User: The target is a mobilization protein from the Terrabacteria group.

Target sequence: MAKIKKSDITKLSQLEQQIEQLKGQKKKQEAQLSHKIGVYFLNKLDLDMINSSDELYKVMDKVIEEFKNAKPNSSDENNEDLTENEINQNSK

Starting minibinder: MNLNMSPAERARLIAAFVAIFRGLLDLLVDRVRAGGITAQEAQDSIDEFYSVASKKVRQSKSFSDGDKDDFLNGLSDAHAEYRRRAVEAALA

Computed backbone of the complex, before any changes:
Amino acid sequence: MAKIKKSDITKLSQLEQQIEQLKGQKKKQEAQLSHKIGVYFLNKLDLDMINSSDELYKVMDKVIEEFKNAKPNSSDENNEDLTENEINQNSK
Amino acid sequence: MNLNMSPAERARLIAAFVAIFRGLLDLLVDRVRAGGITAQEAQDSIDEFYSVASKKVRQSKSFSDGDKDDFLNGLSDAHAEYRRRAVEAALA
Repeated sequence: MAKIKKSDITKLSQLEQQIEQLKGQKKKQEAQLSHKIGVYFLNKLDLDMINSSDELYKVMDKVIEEFKNAKPNSSDENNEDLTENEINQNSK
Repeated sequence: MNLNMSPAERARLIAAFVAIFRGLLDLLVDRVRAGGITAQEAQDSIDEFYSVASKKVRQSKSFSDGDKDDFLNGLSDAHAEYRRRAVEAALA
């Protein structure tokens, strides 16, 4: 029967703190991405090249798809640290 | 070519552009509600999106002044509405 050590309790508390920090970073990254995608779309859009509403929606769909797939394709390496968090997900 | 669009097709394109613009603003307000950015940060981005979108409309050579007014009215309405919604989202 395993004993619960003080170091085990401390490590659990540290993990909980890391999770809250990562949740905060994720929220900030999502906000930054939402801003960047909007600016990118609006700056790239050329109303003089759009001939129908379907074309406009296609441009937006492509931008949204890039947002959904915004993963570091260039890295699926072992960024050492992250245990089983999805943040180094990737290799596709 | 925009000169080949019927008035109904132009109206649909204007509505689609405004709808997409509102969708981009929705993403920012969602980030406030999630706690990723402040209401002021969202309002700064909303102002930037409005500035860029309005510039694209004014620079267009394929739309009449009447169409541009329709674009700008839709953008202006969304701009004012979403600045208020960003504050409301921060209070929720």

Every structure and binding outcome here is predicted rather than measured.

Does L13H+A16M+K61E in the binder compromise recognition of the target?

Model: Yes, predicted recognition is severely compromised. Originally, binder Leu13 rests against target Ile50 and Leu56, Ala16 meets target Tyr57, and the Lys61 backbone hydrogen-bonds to target Asp48. The variant has no reliable pose, but histidine may be too polar for that patch, and glutamate may repel Asp48.

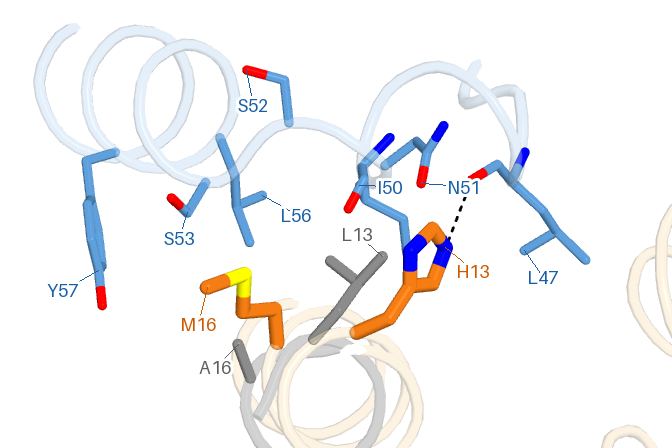
L13H+A16M near target Ile50, Leu56 and Tyr57, with old side chains gray, new ones orange and target residues blue. In every panel, a dashed line is a polar contact in that particular model; only those that persist from model to model count as bonds in the text.

User: Does L13F+F17N+F49M impair binding?

Model: Yes, predicted binding falls sharply, leaving no trustworthy pose. Besides altering Leu13, this removes two binder rings: Phe17 from target Leu45, Leu47 and Leu56, and Phe49 from target His35, Gly38, Val39 and Leu42. Polar asparagine among leucines is a plausible cause, though not isolated.

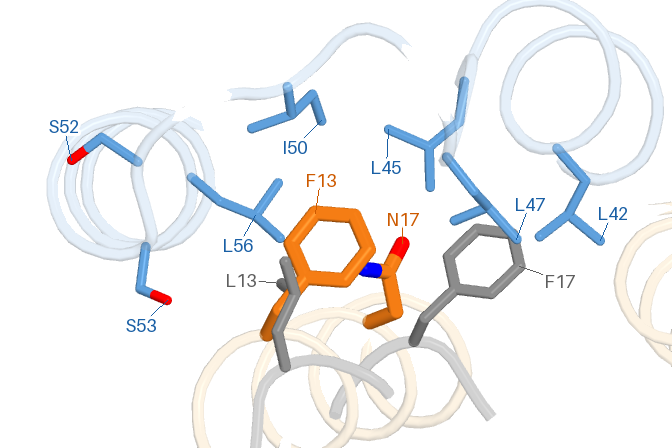
L13F+F17N near target Leu45, Leu47, Ile50 and Leu56.

User: Does the binder bind better with G36R+K61S?

Model: No, it is predicted to bind worse. In the binder's loops, Arg36 reaches target Glu30, and Ser61 keeps the backbone bond to target Asp48. However, binder Leu13 and Phe17 lose target Ile50 and Leu56 respectively, which may outweigh the gain.

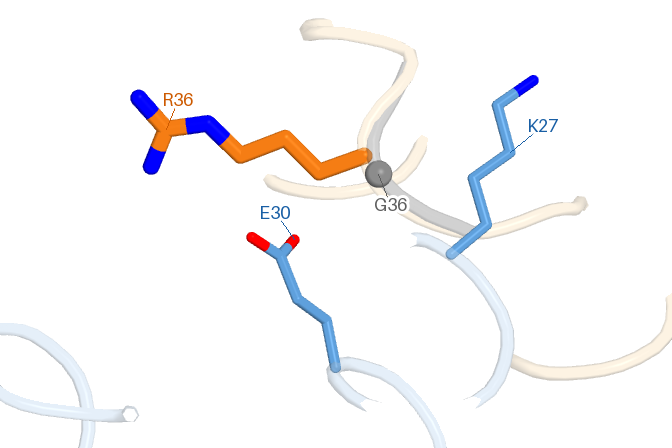
G36R near target Lys27 and Glu30, with the old binder overlaid on the new pose.

User: With F17L+F63M+F71L, does the binder hold on any differently?

Model: Yes, its modelled hold loosens. All three binder phenylalanines touch target Leu47. Leu17 keeps that contact but loses target Leu45, while Met63 and Leu71 only graze Leu47, suggesting thinner hydrophobic cover there.

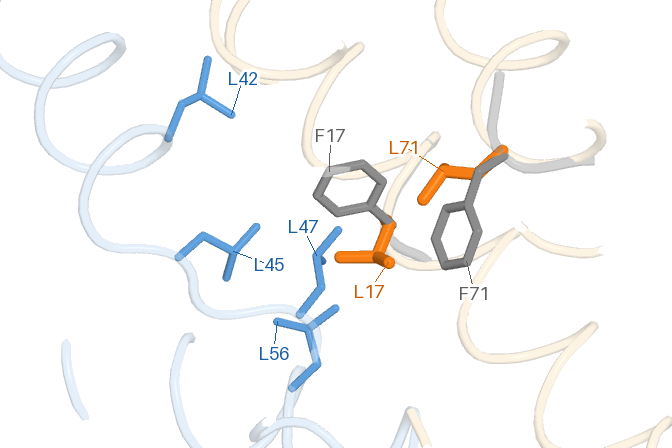
F17L+F71L near target Leu45, Leu47 and Leu56.

User: Does L24S+A34R+I37Y strengthen or weaken the complex?

Model: It greatly weakens the predicted complex, which has no dependable pose. Beforehand, binder Leu24 lies against target Gly38, Phe41, Leu42 and Met60, the Ala34 backbone bonds to target Lys27, and Ile37 touches target Ala31. Small, polar serine probably suits Leu24's greasy site poorly, though the other swaps may contribute.

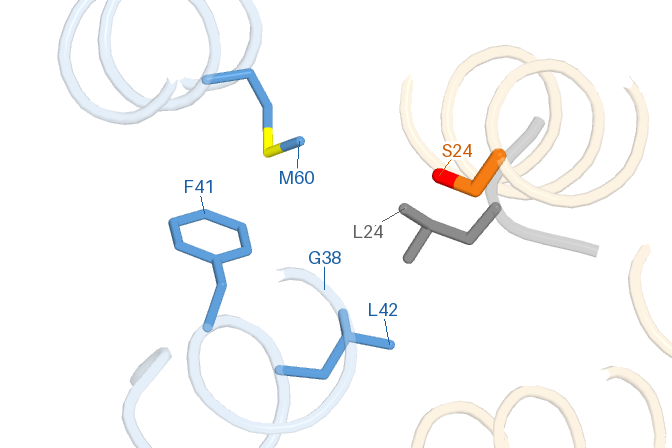
L24S near target Gly38, Phe41, Leu42 and Met60.

User: Does A19S+S45G+S62K compromise recognition?

Model: Yes, computed recognition suffers, so the start remains the current lead. Binder Lys62 adds hydrogen bonds to target Asn51 and the Ile50 backbone, while Ser19 makes no lasting contact. Binder Gly45 gives up serine's hydrogen bond to target His35 and may also destabilize the second helix.

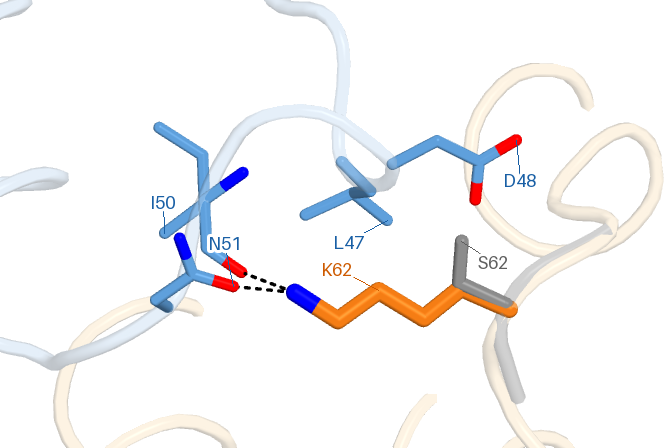
S62K near target Asp48, Ile50 and Asn51.

User: Does M1S+L27P+F49L impair binding?

Model: No, predicted binding improves, and this becomes the current lead. Binder Pro27 settles against target Ser34, which leucine only brushes, while Ser1 stays peripheral. Binder Leu49 keeps target Gly38 and Val39 but releases His35 and Leu42. The smaller side chain may let the second helix seat closer, since its Ser45 and Glu48 now press against His35, but no swap is tested alone.

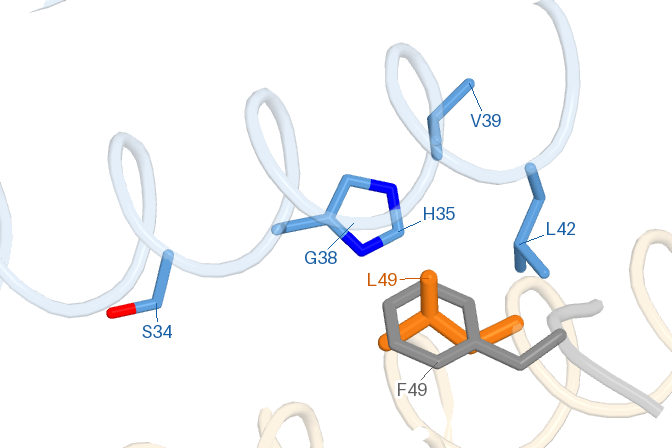
F49L near target His35, Gly38, Val39 and Leu42.

User: Does the current lead bind better with A16W+G35Q+K56F?

Model: No, predicted binding is much worse, with no credible pose. Binder Ala16 sits against target Ser53 and Tyr57, where tryptophan may not fit. Phenylalanine cannot reproduce binder Lys56's hydrogen bonds to the backbone of target Leu42 and Leu45. Binder Gly35 has little contact to lose.

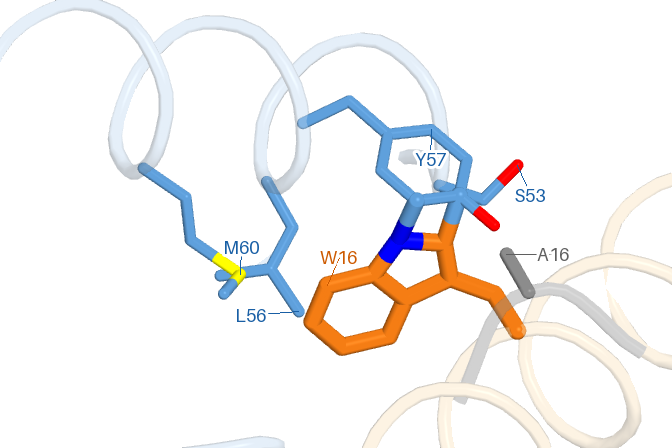
A16W near target Ser53, Leu56 and Tyr57.

User: If we swap in L24F+P27I+A89E, does the hold change?

Model: Yes, it is expected to hold better, making this the current lead. Binder Phe24 retains target Gly38 and Met60, adds target Ile37, and forms a backbone hydrogen bond to target Ser34. The ring may fill this surface more fully, though it cannot take sole credit. Binder Ile27 still touches Ser34, and Glu89 has no steady contact.

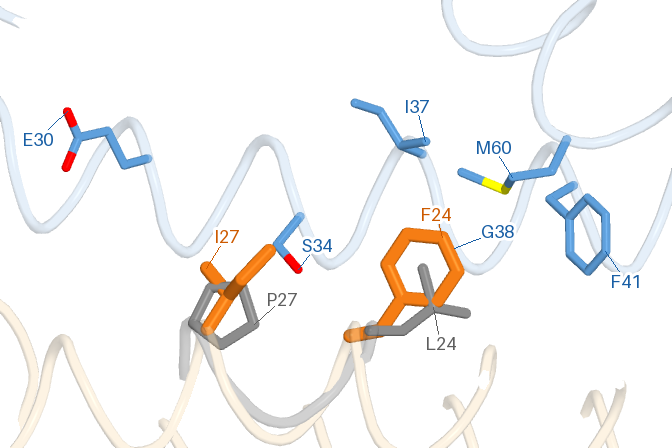
L24F+P27I near target Ser34, Ile37, Gly38 and Met60, with the old binder overlaid on the new pose.

User: Does F24L+S45K+F71W strengthen or weaken the complex?

Model: It weakens the modelled complex substantially. Binder Leu24 keeps only target Gly38, Lys45 loses the hydrogen bond to target His35, and Trp71 stays on target Leu47. Lost packing and the missing bond may both matter.

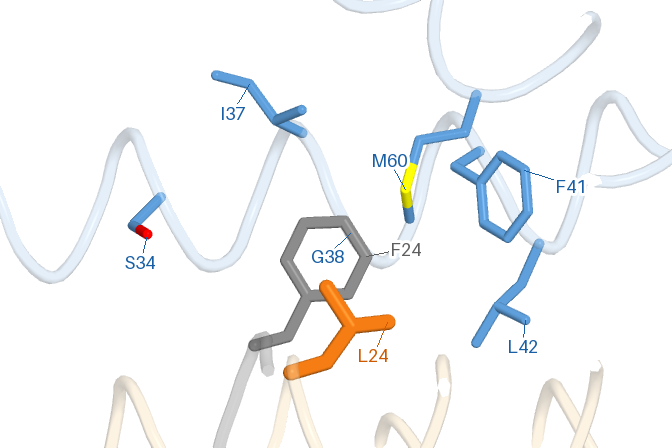
F24L near target Ile37, Gly38 and Met60.

User: Does I20T+R31K compromise recognition?

Model: Yes, predicted recognition drops steeply. Binder Ile20 nestles among target Phe41, Leu56 and Tyr57, whereas threonine meets Phe41 and Met60. Binder Lys31 preserves the salt bridge to target Glu30, so the smaller, more polar Thr20 is the likelier cause.

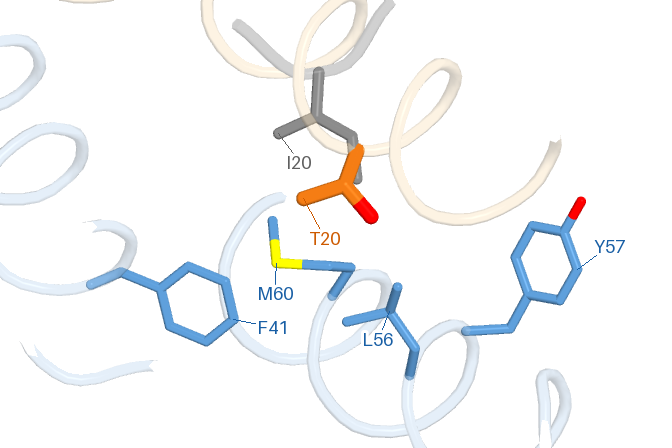
I20T near target Phe41, Leu56, Tyr57 and Met60.

User: Does I27P+R31A impair binding?

Model: No, computed binding improves, and this is now the current lead. Binder Pro27 keeps target Ser34, and binder Ala31 touches target Lys27 but gives up the salt bridge to Glu30. Elsewhere, binder Phe24 gains target Phe41 and Leu49 gains target His35. The helices may seat better, although the swapped residues' own contacts do not explain the gain.

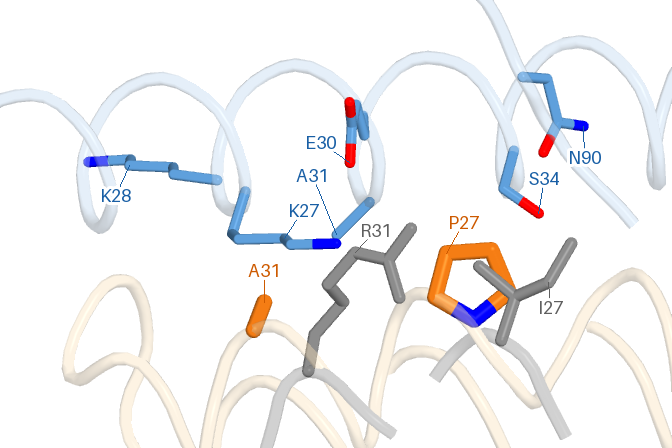
I27P+R31A near target Lys27, Glu30 and Ser34.

User: Does the binder bind better with I20W+D30Y+S45T?

Model: No, it is predicted to bind far worse. Binder Trp20 loses target Phe41 and Leu56 and lies on Tyr57 and Met60, perhaps too bulky for isoleucine's niche. Binder Thr45 drops the hydrogen bond to target His35 despite retaining a hydroxyl, while Tyr30 merely skims target Lys27.

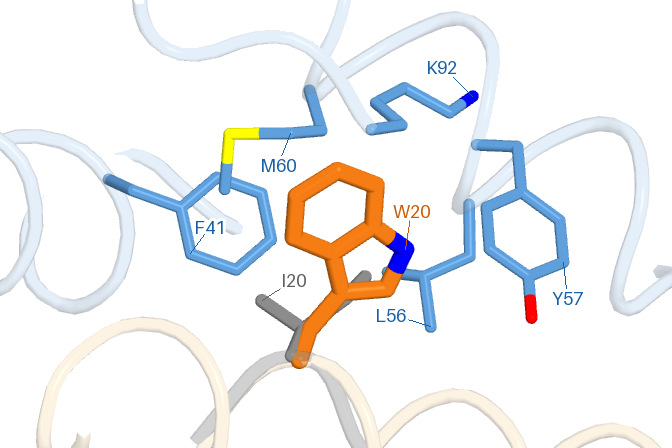
I20W near target Phe41, Leu56, Tyr57 and Met60.

User: Does it hold on any differently with L49M+K56Y?

Model: Yes, its predicted hold weakens. Binder Tyr56 lacks lysine's bonds to the backbone of target Leu42 and Leu45, where a flexible, positive donor probably suits the carbonyls at a helix end. Binder position 49 also loses target Val39, and Ser45 loses its bond to target His35.

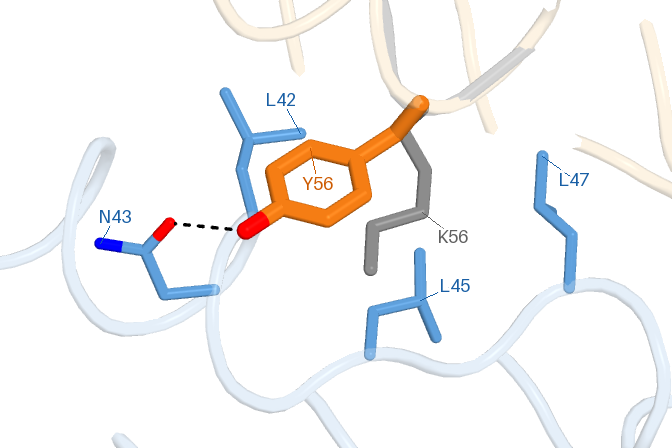
K56Y near target Leu42, Leu45 and Leu47.

User: Does F24V+L49M strengthen or weaken the complex?

Model: Neither, by prediction, so the current lead stays. Binder Val24 keeps target Gly38 and the backbone bond to Ser34 but loses target Ile37, Phe41 and Met60, so the ring appears dispensable here. Binder Met49 matches leucine's contacts, and its tolerance points toward K56Y as the previous variant's problem.

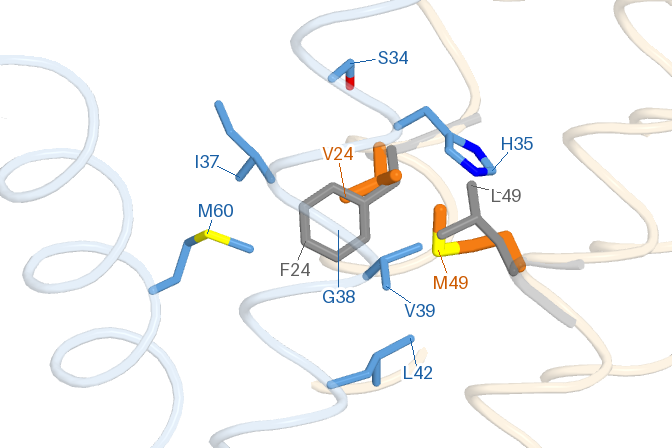
F24V+L49M near target Ser34, His35, Gly38 and Val39.

User: Does L13R+S62D compromise recognition?

Model: Yes, modelled recognition is badly compromised. Binder Arg13 trades hydrophobic contact with target Ile50 and Leu56 for hydrogen bonds to Asn51 and the Asp48 backbone. Binder Asp62 loses serine's hydrogen bonds and brings negative charge beside target Asp46 and Asp48, probably repelling them.

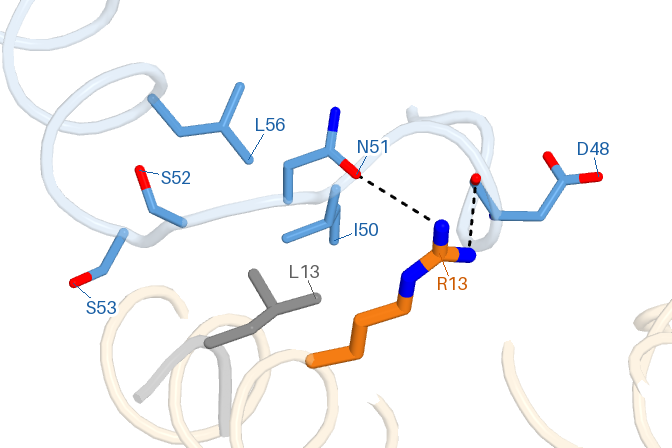
L13R near target Asp48, Ile50, Asn51 and Leu56.

User: Does A11P+D30A+V52T impair binding?

Model: No, predicted binding is left intact, and the current lead stands. Binder positions 11 and 30 hardly engage the target, and Thr52, similar in shape to valine, still rests on target Leu42.

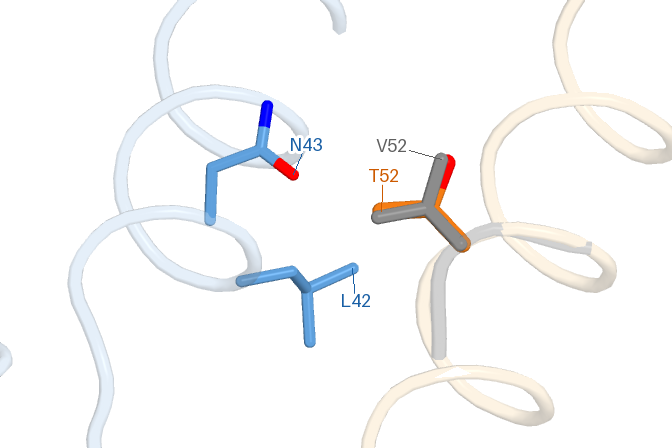
V52T near target Leu42 and Asn43.

User: Does the binder bind better with R12E+F63M?

Model: No, predicted binding is about the same, so neither swap is kept. Binder Glu12 touches target Ser53, and Met63 maintains contact with target Leu47. That leucine loses binder Phe71 but gains Phe17, which may keep it adequately covered.

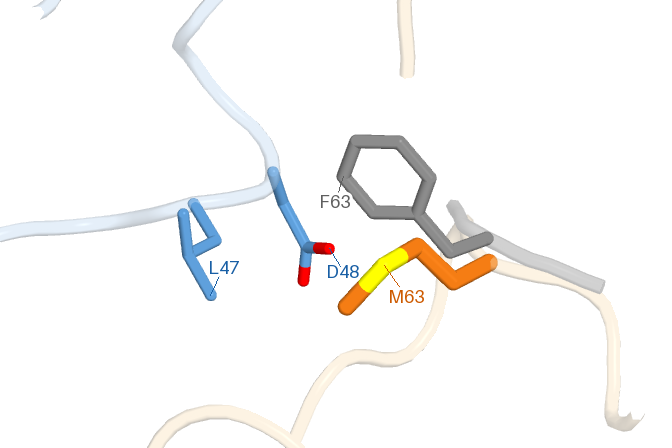
F63M near target Leu47 and Asp48.

User: Which design is best overall, and what does this target want?

Model: The best carries M1S+L24F+L27P+R31A+F49L and is predicted to bind far better than the start, with a confidently modelled interface.

Its sequence: SNLNMSPAERARLIAAFVAIFRGFLDPLVDAVRAGGITAQEAQDSIDELYSVASKKVRQSKSFSDGDKDDFLNGLSDAHAEYRRRAVEEALA

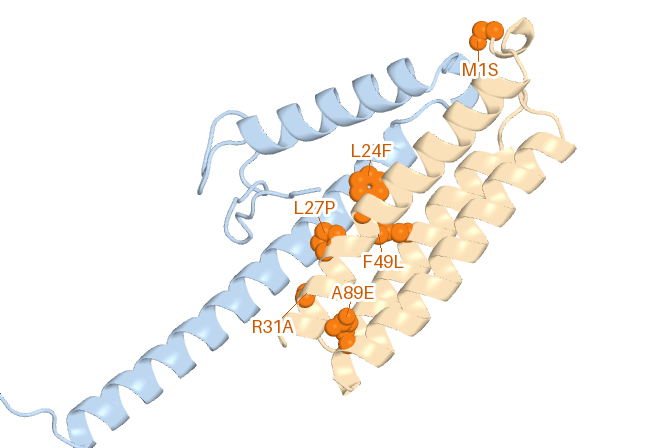
The final complex, with the target pale blue, the binder pale orange and side chains that differ from the start as orange spheres.

The predictions favor a hydrophobic face on the binder's first helix: Leu13 against target Ile50 and Leu56, Phe17 among the target's leucines, and Ile20 against target Phe41, Leu56 and Tyr57. Binder position 24 accepts phenylalanine or valine, while compact residues appear to suit 16 and 31.

On the second helix, they favor Ser45 and Glu48 bonding to target His35, leucine or methionine at 49 over target Gly38 and Val39, and Lys56 bonding to the target backbone. Further along, binder residues 60 to 62 hydrogen-bond to target Asp48, and large hydrophobic side chains at 63 and 71 cover target Leu47.

Because the swaps come in groups, individual blame is inferred. Still, the predictions favor avoiding polar residues at binder positions 13, 17, 20 and 24, tryptophan at 16 or 20, aromatics at 56, replacements for Ser45, and negative charge beside target Asp48.